Side-chain recognition between an antibody Fv and an archaeal thioesterase

The target was a thioesterase from the TACK group of archaea, possibly one domain of a larger protein. The binding site lay mostly on its β-strands, where tyrosines and aliphatic side chains sat among charged residues.

Target sequence: MTFKVGEVFSRRYFVEKIHSAKHIGSGDVDVLSTPSMILFMEETCRLHAEKYLSRNETTVGIHVDVYHVKAAPIESEVEVIAKLINIDGKRLTYYVEVIWNQMVIGYGIHDRYIVDRSKFLEKLRKTVGR

Starting Fv: VH: QVQLQESGPGLVKPSETLSLTCTVSGFSVSEDHWHWVRQAPGKGLEWLGVIFLRGVTMYNTPFTSRLTISVDTSKNQFSLKLSSVTAADTAVYYCARSEVGGPLHWGQGTLVTVSS VL: EIVLTQSPDFQSVTPKEKVTITCRASQSVRRNLHWYQQKPDQSPKLLIKHASTLHSGIPSRFSGSGSGTDFTLTINSLEAEDAATYYCQQDLLGTVTFGQGTKLEIK

Co-folded model of the target and the binder:
């Protein structure tokens, strides 16, 4: 299978207290935090990319540019919908929306970079001398 | 009140580039989503593309090789360039604004005729 | 790509009657569906947003319903000024499609 620009992938996430702004410390209320929304967006894109990669490859996140435009309560379900909109060498660009209660609550762009898993870790190990 | 006004040449020769500008008043072009839509005489509405998030573009598939949408924040404008035009590109061209997940708010439209 | 199919393509109608126009999406657009009225030589004008919300200044004889794939625009007690072409539009995932249009003419 090969990457297709325009391909759509989605996942559903249950918003638990561990995902709340209050629990994470990014705010003081029990609603879906922006960091947790971004985590859901990244995971959705990562899992889409993994369908098309060889065993020795993975992706790393290199860019996030999103707006969190509406609140979603804890104990609710959200849907993350991602569309692959560009491929430039090893750089994958996704447009992502998060939906709650049939409304877009967040949207934006996420870039991932394809890496060789062992070479990536080897470079890091050399940097720390381990 | 947000207003949108299309401007540009009303006549373009075949094989040349159609170029239009939409001037935005009462709202910043750096926010929201900015669309181009066209309508050939007697035909339906055809979405061309959108620009948002400081330069992210999405184009309707038939136009991906010929269409460029861009923003000029200093003039509060966004623009359309459609290369290699033919008579089939003769249409009324509209600029429009939307919020994410929201409806279009339309300009007045401008007729562009592709003819030698 | 999400395709919107309207029905009917054309209808000749009598004033004061109820008119129903349908829009069917090839896959779910949730409630991200809007309706526009277009008169000759004019820009489209928003009637209904998010499937069922009447836009400010639009007469109450217009209403919308539906979600997912099946949507309806209704005009109760049609007036002569309602002769126009009507379009549905979706905007899921940042891209836009329009239905092919429904032209209403007055008998």
């Amino acid at each position: 299978m090969t990457f297709k620009v325009g391909e759509v992938f989605s996942r559903r996430y249950f918003v638990e207290k561990i995902h709340s702004a209050k629990h994470i410390g990014s705010g003081d209320v029990d609603v879906l935090s922006t960091p947790s929304m971004i985590l859901f967006m990244e995971e959705t894109c990562r899992l889409h990319a993994e369908k098309y990669l060889s065993r020795n490859e993975t992706t790393v996140g290199i860019h996030v540019d999103v707006y969190h435009v509406k609140a979603a309560p804890i104990e609710s379900e959200v849907e993350v919908i991602a569309k692959l909109i560009n491929i430039d060498g090893k750089r994958l660009t996704y447009y992502v929306e998060v939906i709650w209660n049939q409304m877009v609550i967040g949207y934006g762009i996420h870039d991932r970079y394809i890496v060789d898993r062992s070479k990536f870790l080897e470079k890091l190990r050399k940097t720390v001398g381990r | 009140q947000v207003q949108l006004q299309e401007s540009g040449p009303g006549l373009v020769k075949p094989s040349e580039t159609l170029s239009l500008t939409c001037t935005v008043s009462g709202f910043s072009v750096s926010e929201d989503h900015w669309h181009w839509v066209r309508q050939a005489p007697g035909k339906g509405l055809e979405w061309l593309g959108v620009i948002f998030l400081r330069g992210v573009t999405m184009y309707n598939t038939p136009f991906t090789s010929r269409l460029t949408i861009s923003v000029d924040t200093s003039k509060n404008q966004f623009s359309l360039k459609l290369s290699s035009v033919t008579a089939a590109d003769t249409a009324v061209y509209y600029c429009a604004r939307s919020e994410v997940g929201g409806p279009l708010h339309w300009g007045q439209g401008t007729l562009v005729t592709v003819s030698s | 790509e999400i395709v919107l199919t309207q029905s009917p393509d054309f209808q000749s109608v009598t004033p004061k009657e109820k008119v129903t126009i349908t829009c069917r999406a090839s896959q779910s657009v949730r409630r991200n569906l809007h309706w526009y009225q277009q008169k000759p030589d004019q820009s489209p004008k928003l009637l209904i947003k998010h499937a069922s919300t009447l836009h400010s200044g639009i007469p109450s004889r217009f209403s919308g319903s539906g979600s997912g794939t099946d949507f309806t625009l209704t005009i109760n007690s049609l007036e002569a000024e309602d002769a126009a072409t009507y379009y549905c539009q979706q905007d899921l995932l940042g891209t836009v499609t329009f239905g092919q249009g429904t032209k209403l003419e007055i008998k």

No affinity was measured for any of these designs; the structures and the binding outcomes are all computed predictions. Binder residues carry the prefix VH or VL, and unprefixed residues belong to the target. Numbering is sequential along each chain and follows no antibody scheme.

In the starting model, VH H33, VH L53 and VH V100 gathered around Y107, with VH L53 also reaching Y67 and VH V100 reaching V104. VH F52 and VH M58 rested on Y95, VH V56 lay against I109, and VH R54 formed a salt bridge with D65. VL R30 paired with E79 while lying near the like charge of R12, and VL R31 leaned on Q102. VL L93 contacted V8, I81 and E97 and made a backbone hydrogen bond to K83. Each variant was built on and compared with the best design up to that point, called the parent sequence.

The first entry was VH F52Y, in CDR-H2; relative to the parent sequence, predicted binding deteriorated. The phenylalanine had rested against Y95, but the tyrosine variant could not be placed reliably, so its contacts were unknown. Tyrosine differs by a hydroxyl that needs both room and a hydrogen-bonding partner, and the site may have lacked either. Phenylalanine was kept.

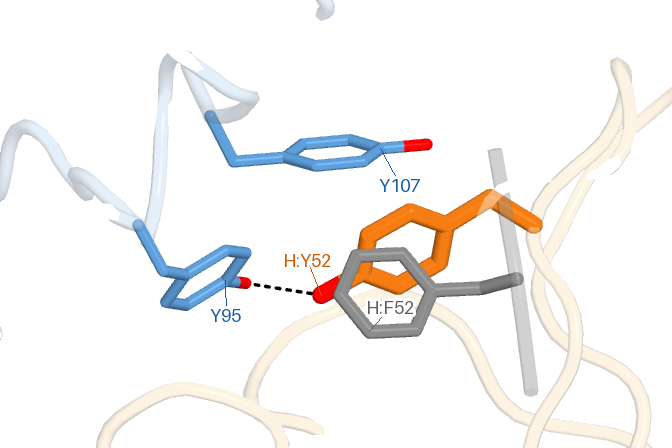
VH F52Y near Y95 and Y107, with the old side chain in gray, the new one in orange and target residues in blue. These views use one predicted model apiece and draw its polar contacts as dashes; the text follows the consensus of the predictions, so the two can differ.

For the Fv in complex with the target, VL G94A in CDR-L3 was modelled as an affinity-enhancing change. Glycine had only grazed Y95 and E97, whereas alanine settled against Y95. Elsewhere, VH L53 gained contact with I109 and VL H50 with M103, while VL L93 lost its backbone hydrogen bond to K83. The added methyl group probably filled a small space beside the aromatic ring, and may also have steadied the loop. This variant became the parent sequence.

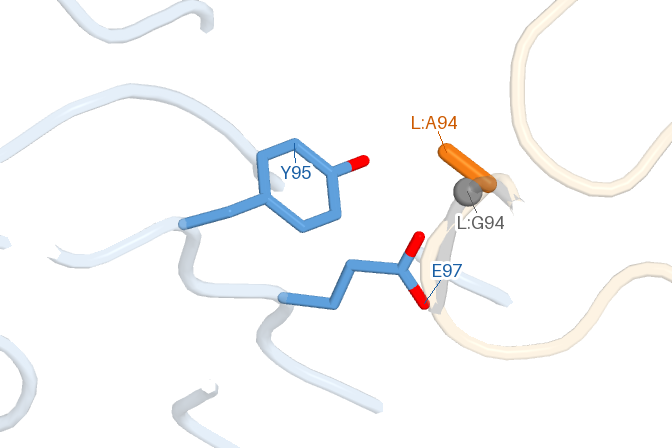
VL G94A beside target residues Y95 and E97.

The thing to know about VL L92I, in the same loop, is that it strengthened the predicted interaction. Leucine had brushed I81, E97 and I99, yet isoleucine held no consistent target contact in this model, and the salt bridge from VL R30 to E79 disappeared. The contacts did not account for the gain. The substitution was carried forward.

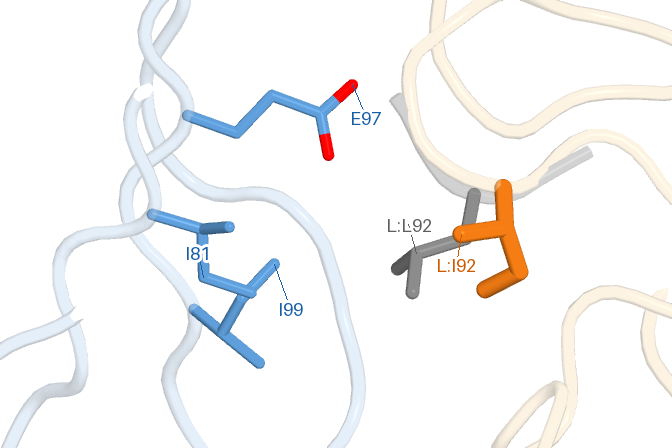
VL L92I with target residues I81, E97 and I99.

The status of VL N32F, in CDR-L1, was a predicted affinity greatly diminished from that of the parent sequence. Asparagine had made only glancing contact with Q102, and with phenylalanine no dependable binding geometry emerged. Light contact need not mean spare room, and a bulky ring may have crowded the target or the neighbouring binder loops. Asparagine stayed.

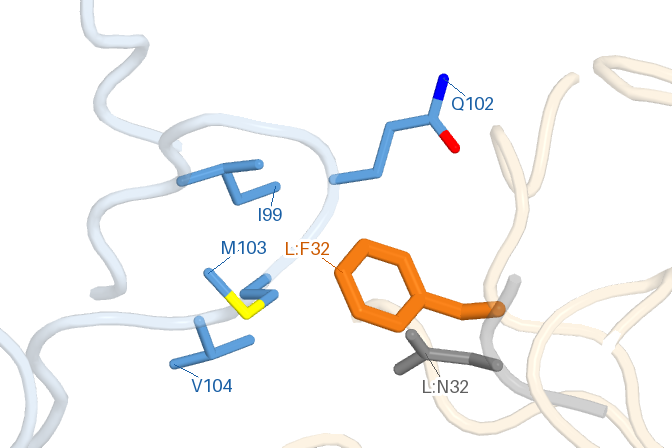
VL N32F with target residues I99, Q102, M103 and V104.

With VL R30Y and VL R31A together on the binder, computed binding went up against the parent sequence. VL R30 had by then been resting only on I99. The tyrosine spread across E79, I81, I99 and Q102 and hydrogen-bonded to E79, a plausible match of ring to aliphatic surface and hydroxyl to carboxylate. VL A31 kept the arginine's contact with Q102 and added a backbone-to-backbone hydrogen bond with it. In CDR-L3, VL L93 reached A82, and both VL L93 and VL A94 gained backbone hydrogen bonds to E97. Neither substitution was tested alone, so the credit belonged to the pair, and both entered the parent sequence.

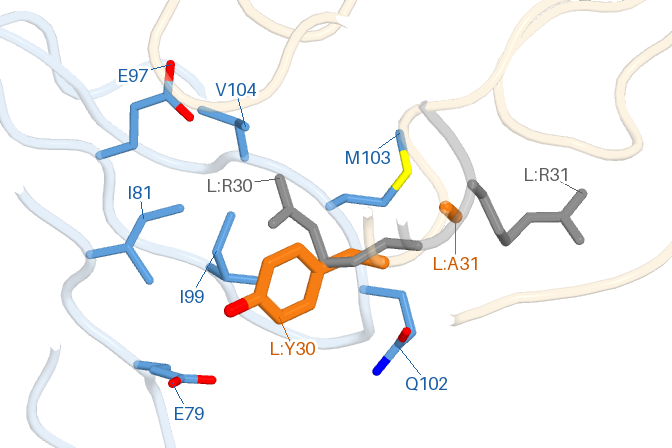
VL R30Y and VL R31A with target residues including E79, I81, I99 and Q102.

For VL L93K, the model expected binding to fall steeply. The leucine had been nestled among V8, I81, A82, K83, Y95 and E97, with its backbone bonded to E97. The lysine variant gave no trustworthy arrangement of the complex. A likely cause was the cost of placing a charge among largely nonpolar neighbours, perhaps worsened by repulsion from K83. Leucine was retained.

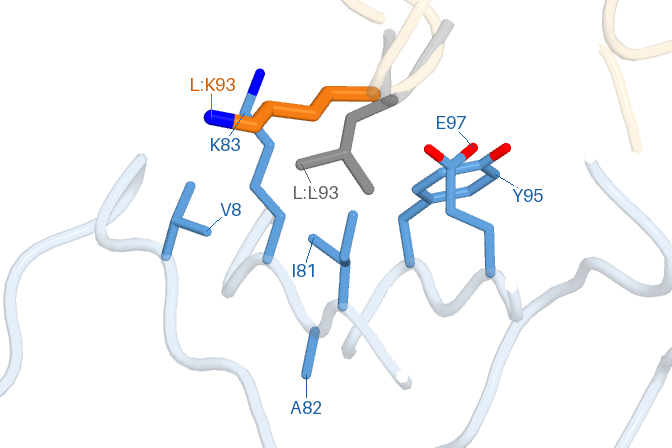
VL L93K among target residues V8, I81, A82, K83, Y95 and E97.

The next entry was VH R54G, in CDR-H2; predicted binding persisted essentially unchanged. Glycine gave up the salt bridge to D65 and made no lasting contact of its own, and VH L53 lost a contact with G108. The ion pair apparently contributed little, as often happens when the attraction only just repays the cost of stripping water from both charges. The parent sequence kept its arginine.

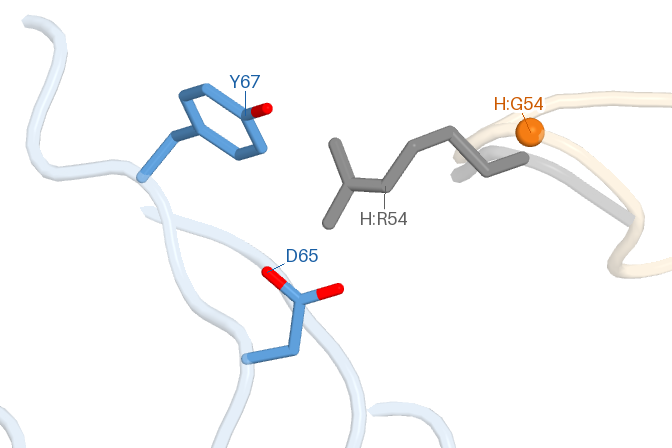
VH R54G near target residues D65 and Y67.

In the modelled complex, VH V100I in CDR-H3 was a roughly affinity-neutral change. Valine had touched both V104 and Y107, while isoleucine lay against Y107 alone. Either β-branched side chain seemed able to serve beside that ring, and the extra carbon brought no evident benefit. Valine remained.

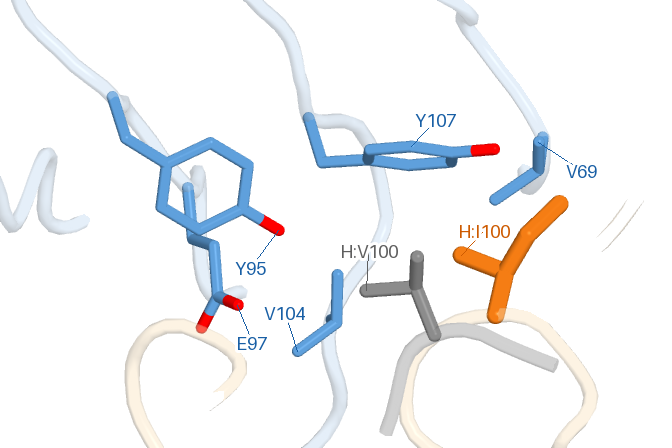
VH V100I with target residues V69, Y95, E97, V104 and Y107.

The main point about VH H33F, in CDR-H1, is that it was predicted to strengthen the interaction. In the parent sequence, the histidine now only skimmed Y95 and Y107. Phenylalanine packed against Y107, although VH L53 lost its contact with I109. A larger, less polar ring probably made a better partner for the tyrosine and cost less to remove from water. This variant became the parent sequence.

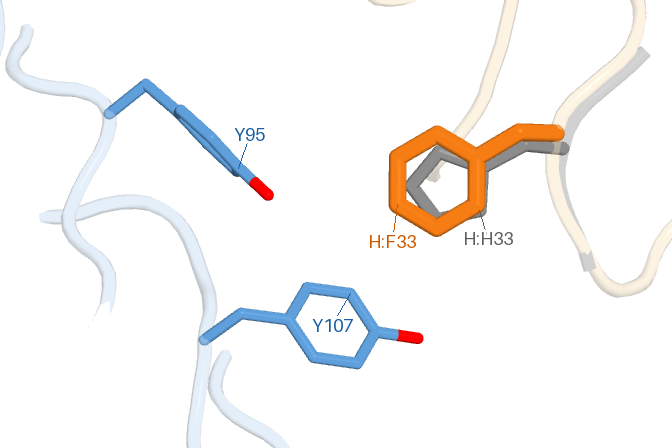
VH H33F beside target residues Y95 and Y107.

As for VL D91N, in CDR-L3, predicted affinity was retained at about the level of the parent sequence. Aspartate had been in marginal contact with E97; asparagine had no persistent target contact, though VH V100 now reached E97. Removing a negative charge near a glutamate can relieve repulsion, but these groups were perhaps too loosely associated for that to matter. The substitution was not adopted.

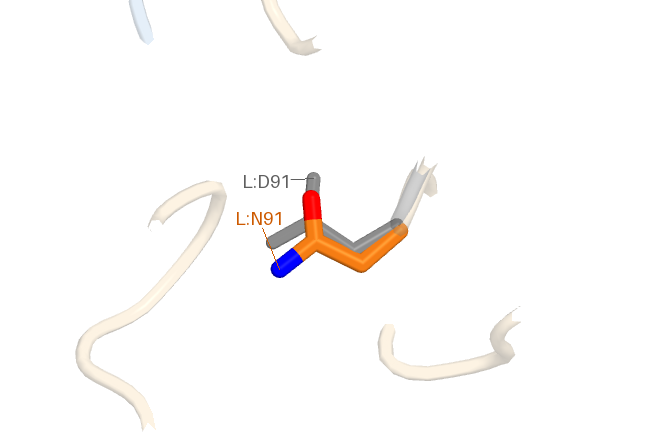
VL D91N, with no target residue close enough to be drawn.

With VH R54H on the binder, computed binding was about flat. The salt bridge to D65 gave way to a faint contact between histidine and Y67, and VH L53 regained I109. This agreed with the glycine variant in suggesting that the positive charge was dispensable. The parent sequence stood.

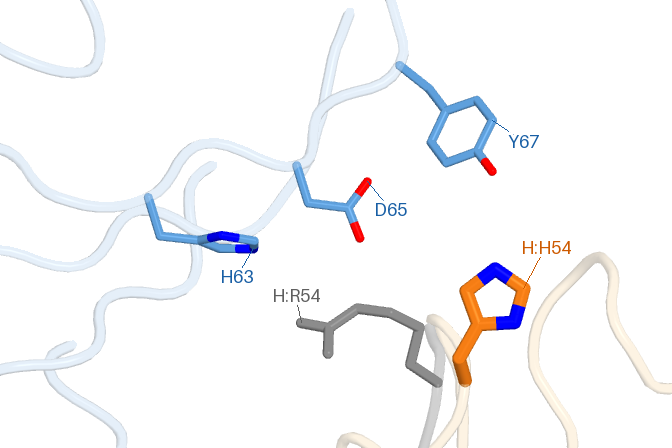
VH R54H near target residues H63, D65 and Y67.

For VL N32T, the model expected binding to hold. Threonine, like asparagine, lay at the fringe of Q102 and V104, and elsewhere VH M58 picked up I85. Set beside the phenylalanine variant, this suggested a position that accepted small polar side chains but had little tolerance for a large aromatic one. Asparagine was again kept.

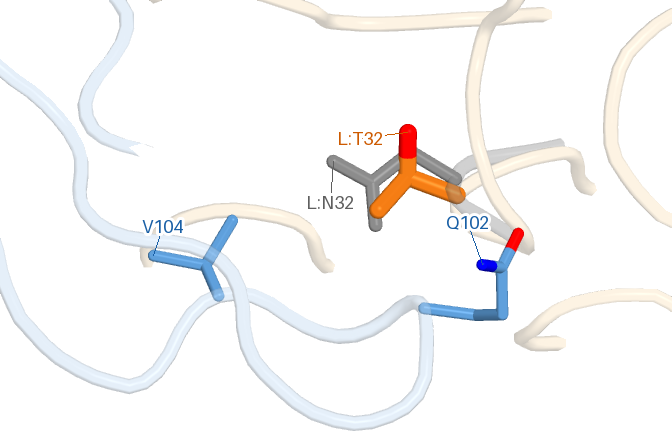
VL N32T beside target residues Q102 and V104.

The following entry combined VH L53W with VL A94P; relative to the parent sequence, predicted binding deteriorated sharply. Tryptophan preserved the leucine's contacts with Y67, Y107 and G108 and added packing and a hydrogen bond with D65, while VH R54 gained a hydrogen bond to H63. Proline still lay on Y95 but lacked the alanine's backbone hydrogen bond to E97. VH V56 also parted from I109, and VL L93 from A82. Proline has no amide hydrogen to donate and restricts loop shape, which offered one explanation, but the bulk of tryptophan could equally have disturbed CDR-H2. The two effects could not be separated, and neither substitution was kept.

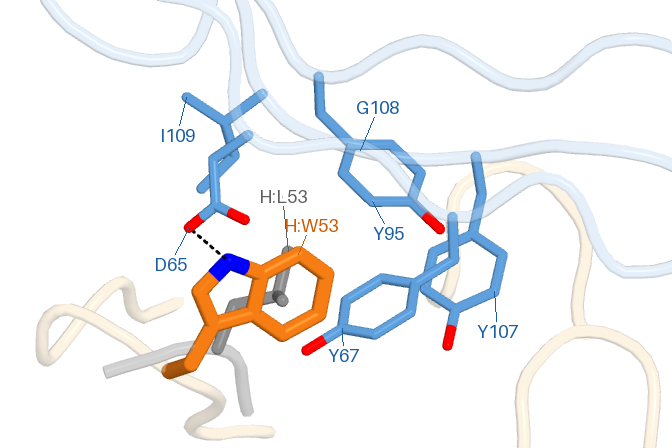
VH L53W with target residues D65, Y67, Y95, Y107, G108 and I109.

For the bound Fv, VH R54K together with VL A31R was computed to be close to affinity-neutral. Lysine did not sustain the salt bridge to D65 or any other target contact. The restored VL R31 kept both the packing and the backbone hydrogen bond with Q102, and extended to M103. VH L53 exchanged Y107 for I109, and VH M58 gained I85. The bond to Q102 thus did not require alanine, which hinted that tyrosine had mattered more in the earlier CDR-L1 pair, although opposing effects here could have cancelled. The parent sequence was unchanged.

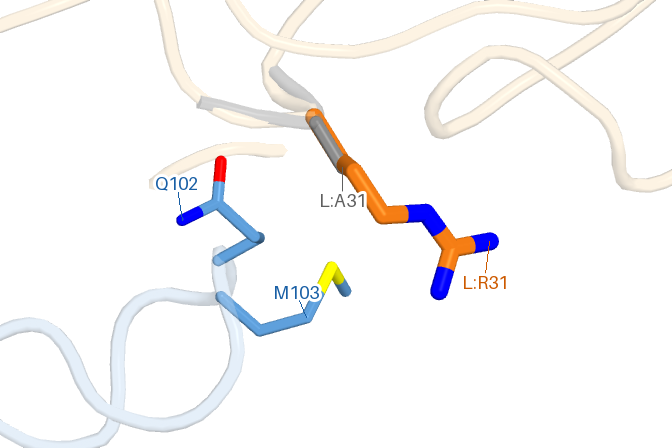
VL A31R beside target residues Q102 and M103.

The thing to note about VL L93D is that it greatly weakened the predicted interaction. Aspartate formed a salt bridge with K83 and kept the backbone hydrogen bond to E97, but of the leucine's broad packing only the contact with K83 survived. VH F52 and VH L53 gained I109 and VH M58 gained I85, while VH L53 lost Y107 and VL A31 no longer packed against Q102. Since charges of both signs fared badly at this position, the likeliest common cause was the loss of hydrophobic burial, which an ion pair did not repay. Leucine stayed.

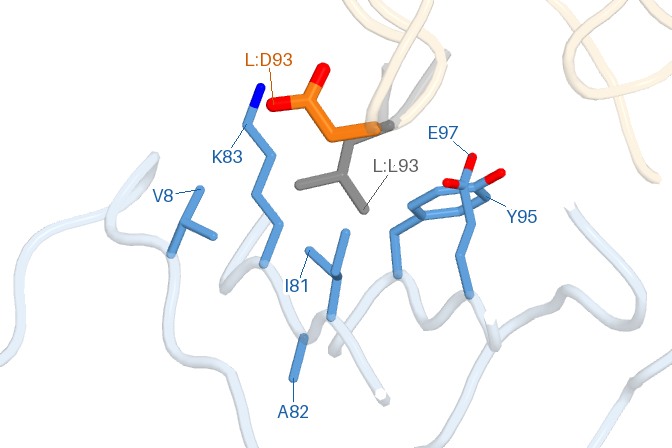
VL L93D among target residues V8, I81, A82, K83, Y95 and E97.

The best design overall was the parent sequence established by VH H33F, which also carried VL R30Y, VL R31A, VL L92I and VL G94A. Its predicted binding was far better than that of the starting Fv, and its interface was modelled with confidence.

Final Fv: VH: QVQLQESGPGLVKPSETLSLTCTVSGFSVSEDFWHWVRQAPGKGLEWLGVIFLRGVTMYNTPFTSRLTISVDTSKNQFSLKLSSVTAADTAVYYCARSEVGGPLHWGQGTLVTVSS VL: EIVLTQSPDFQSVTPKEKVTITCRASQSVYANLHWYQQKPDQSPKLLIKHASTLHSGIPSRFSGSGSGTDFTLTINSLEAEDAATYYCQQDILATVTFGQGTKLEIK

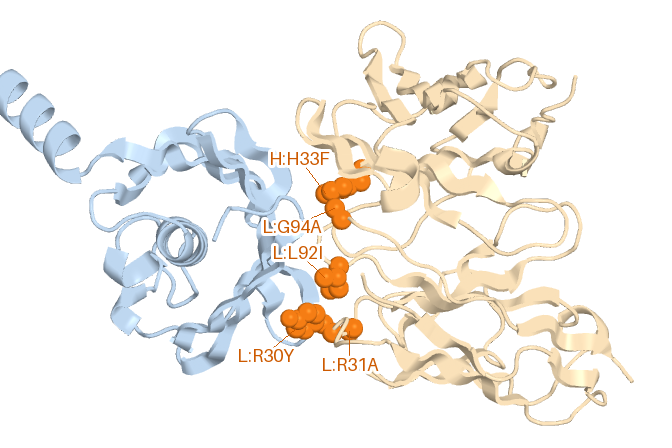
The whole final complex, with the target in pale blue, the binder in pale orange and the side chains that differ from the start as orange spheres.

The predictions favored a binder that covered this target's strands with aromatic and aliphatic side chains. In VH, that meant VH F33, VH L53 and VH V100 (or isoleucine) around Y107, VH F52 and VH M58 on Y95, and VH V56 on I109. In VL, it meant a hydrophobic VL L93 in the patch around V8, I81 and A82, flanked by VL I92, which touched I81 in the final model, and the small VL A94 on Y95. VL Y30 supplied a ring over I81 and I99 and a hydrogen bond to E79, and VL H50 met M103. Backbone hydrogen bonds tied VL L93 and VL A94 to E97, and VL A31 to Q102, whereas the salt bridge from VH R54 to D65 appeared optional. The predictions disfavored a charge of either sign at VL 93, a large ring at VL 32, an added hydroxyl at VH 52, and the combination of tryptophan at VH 53 with proline at VL 94.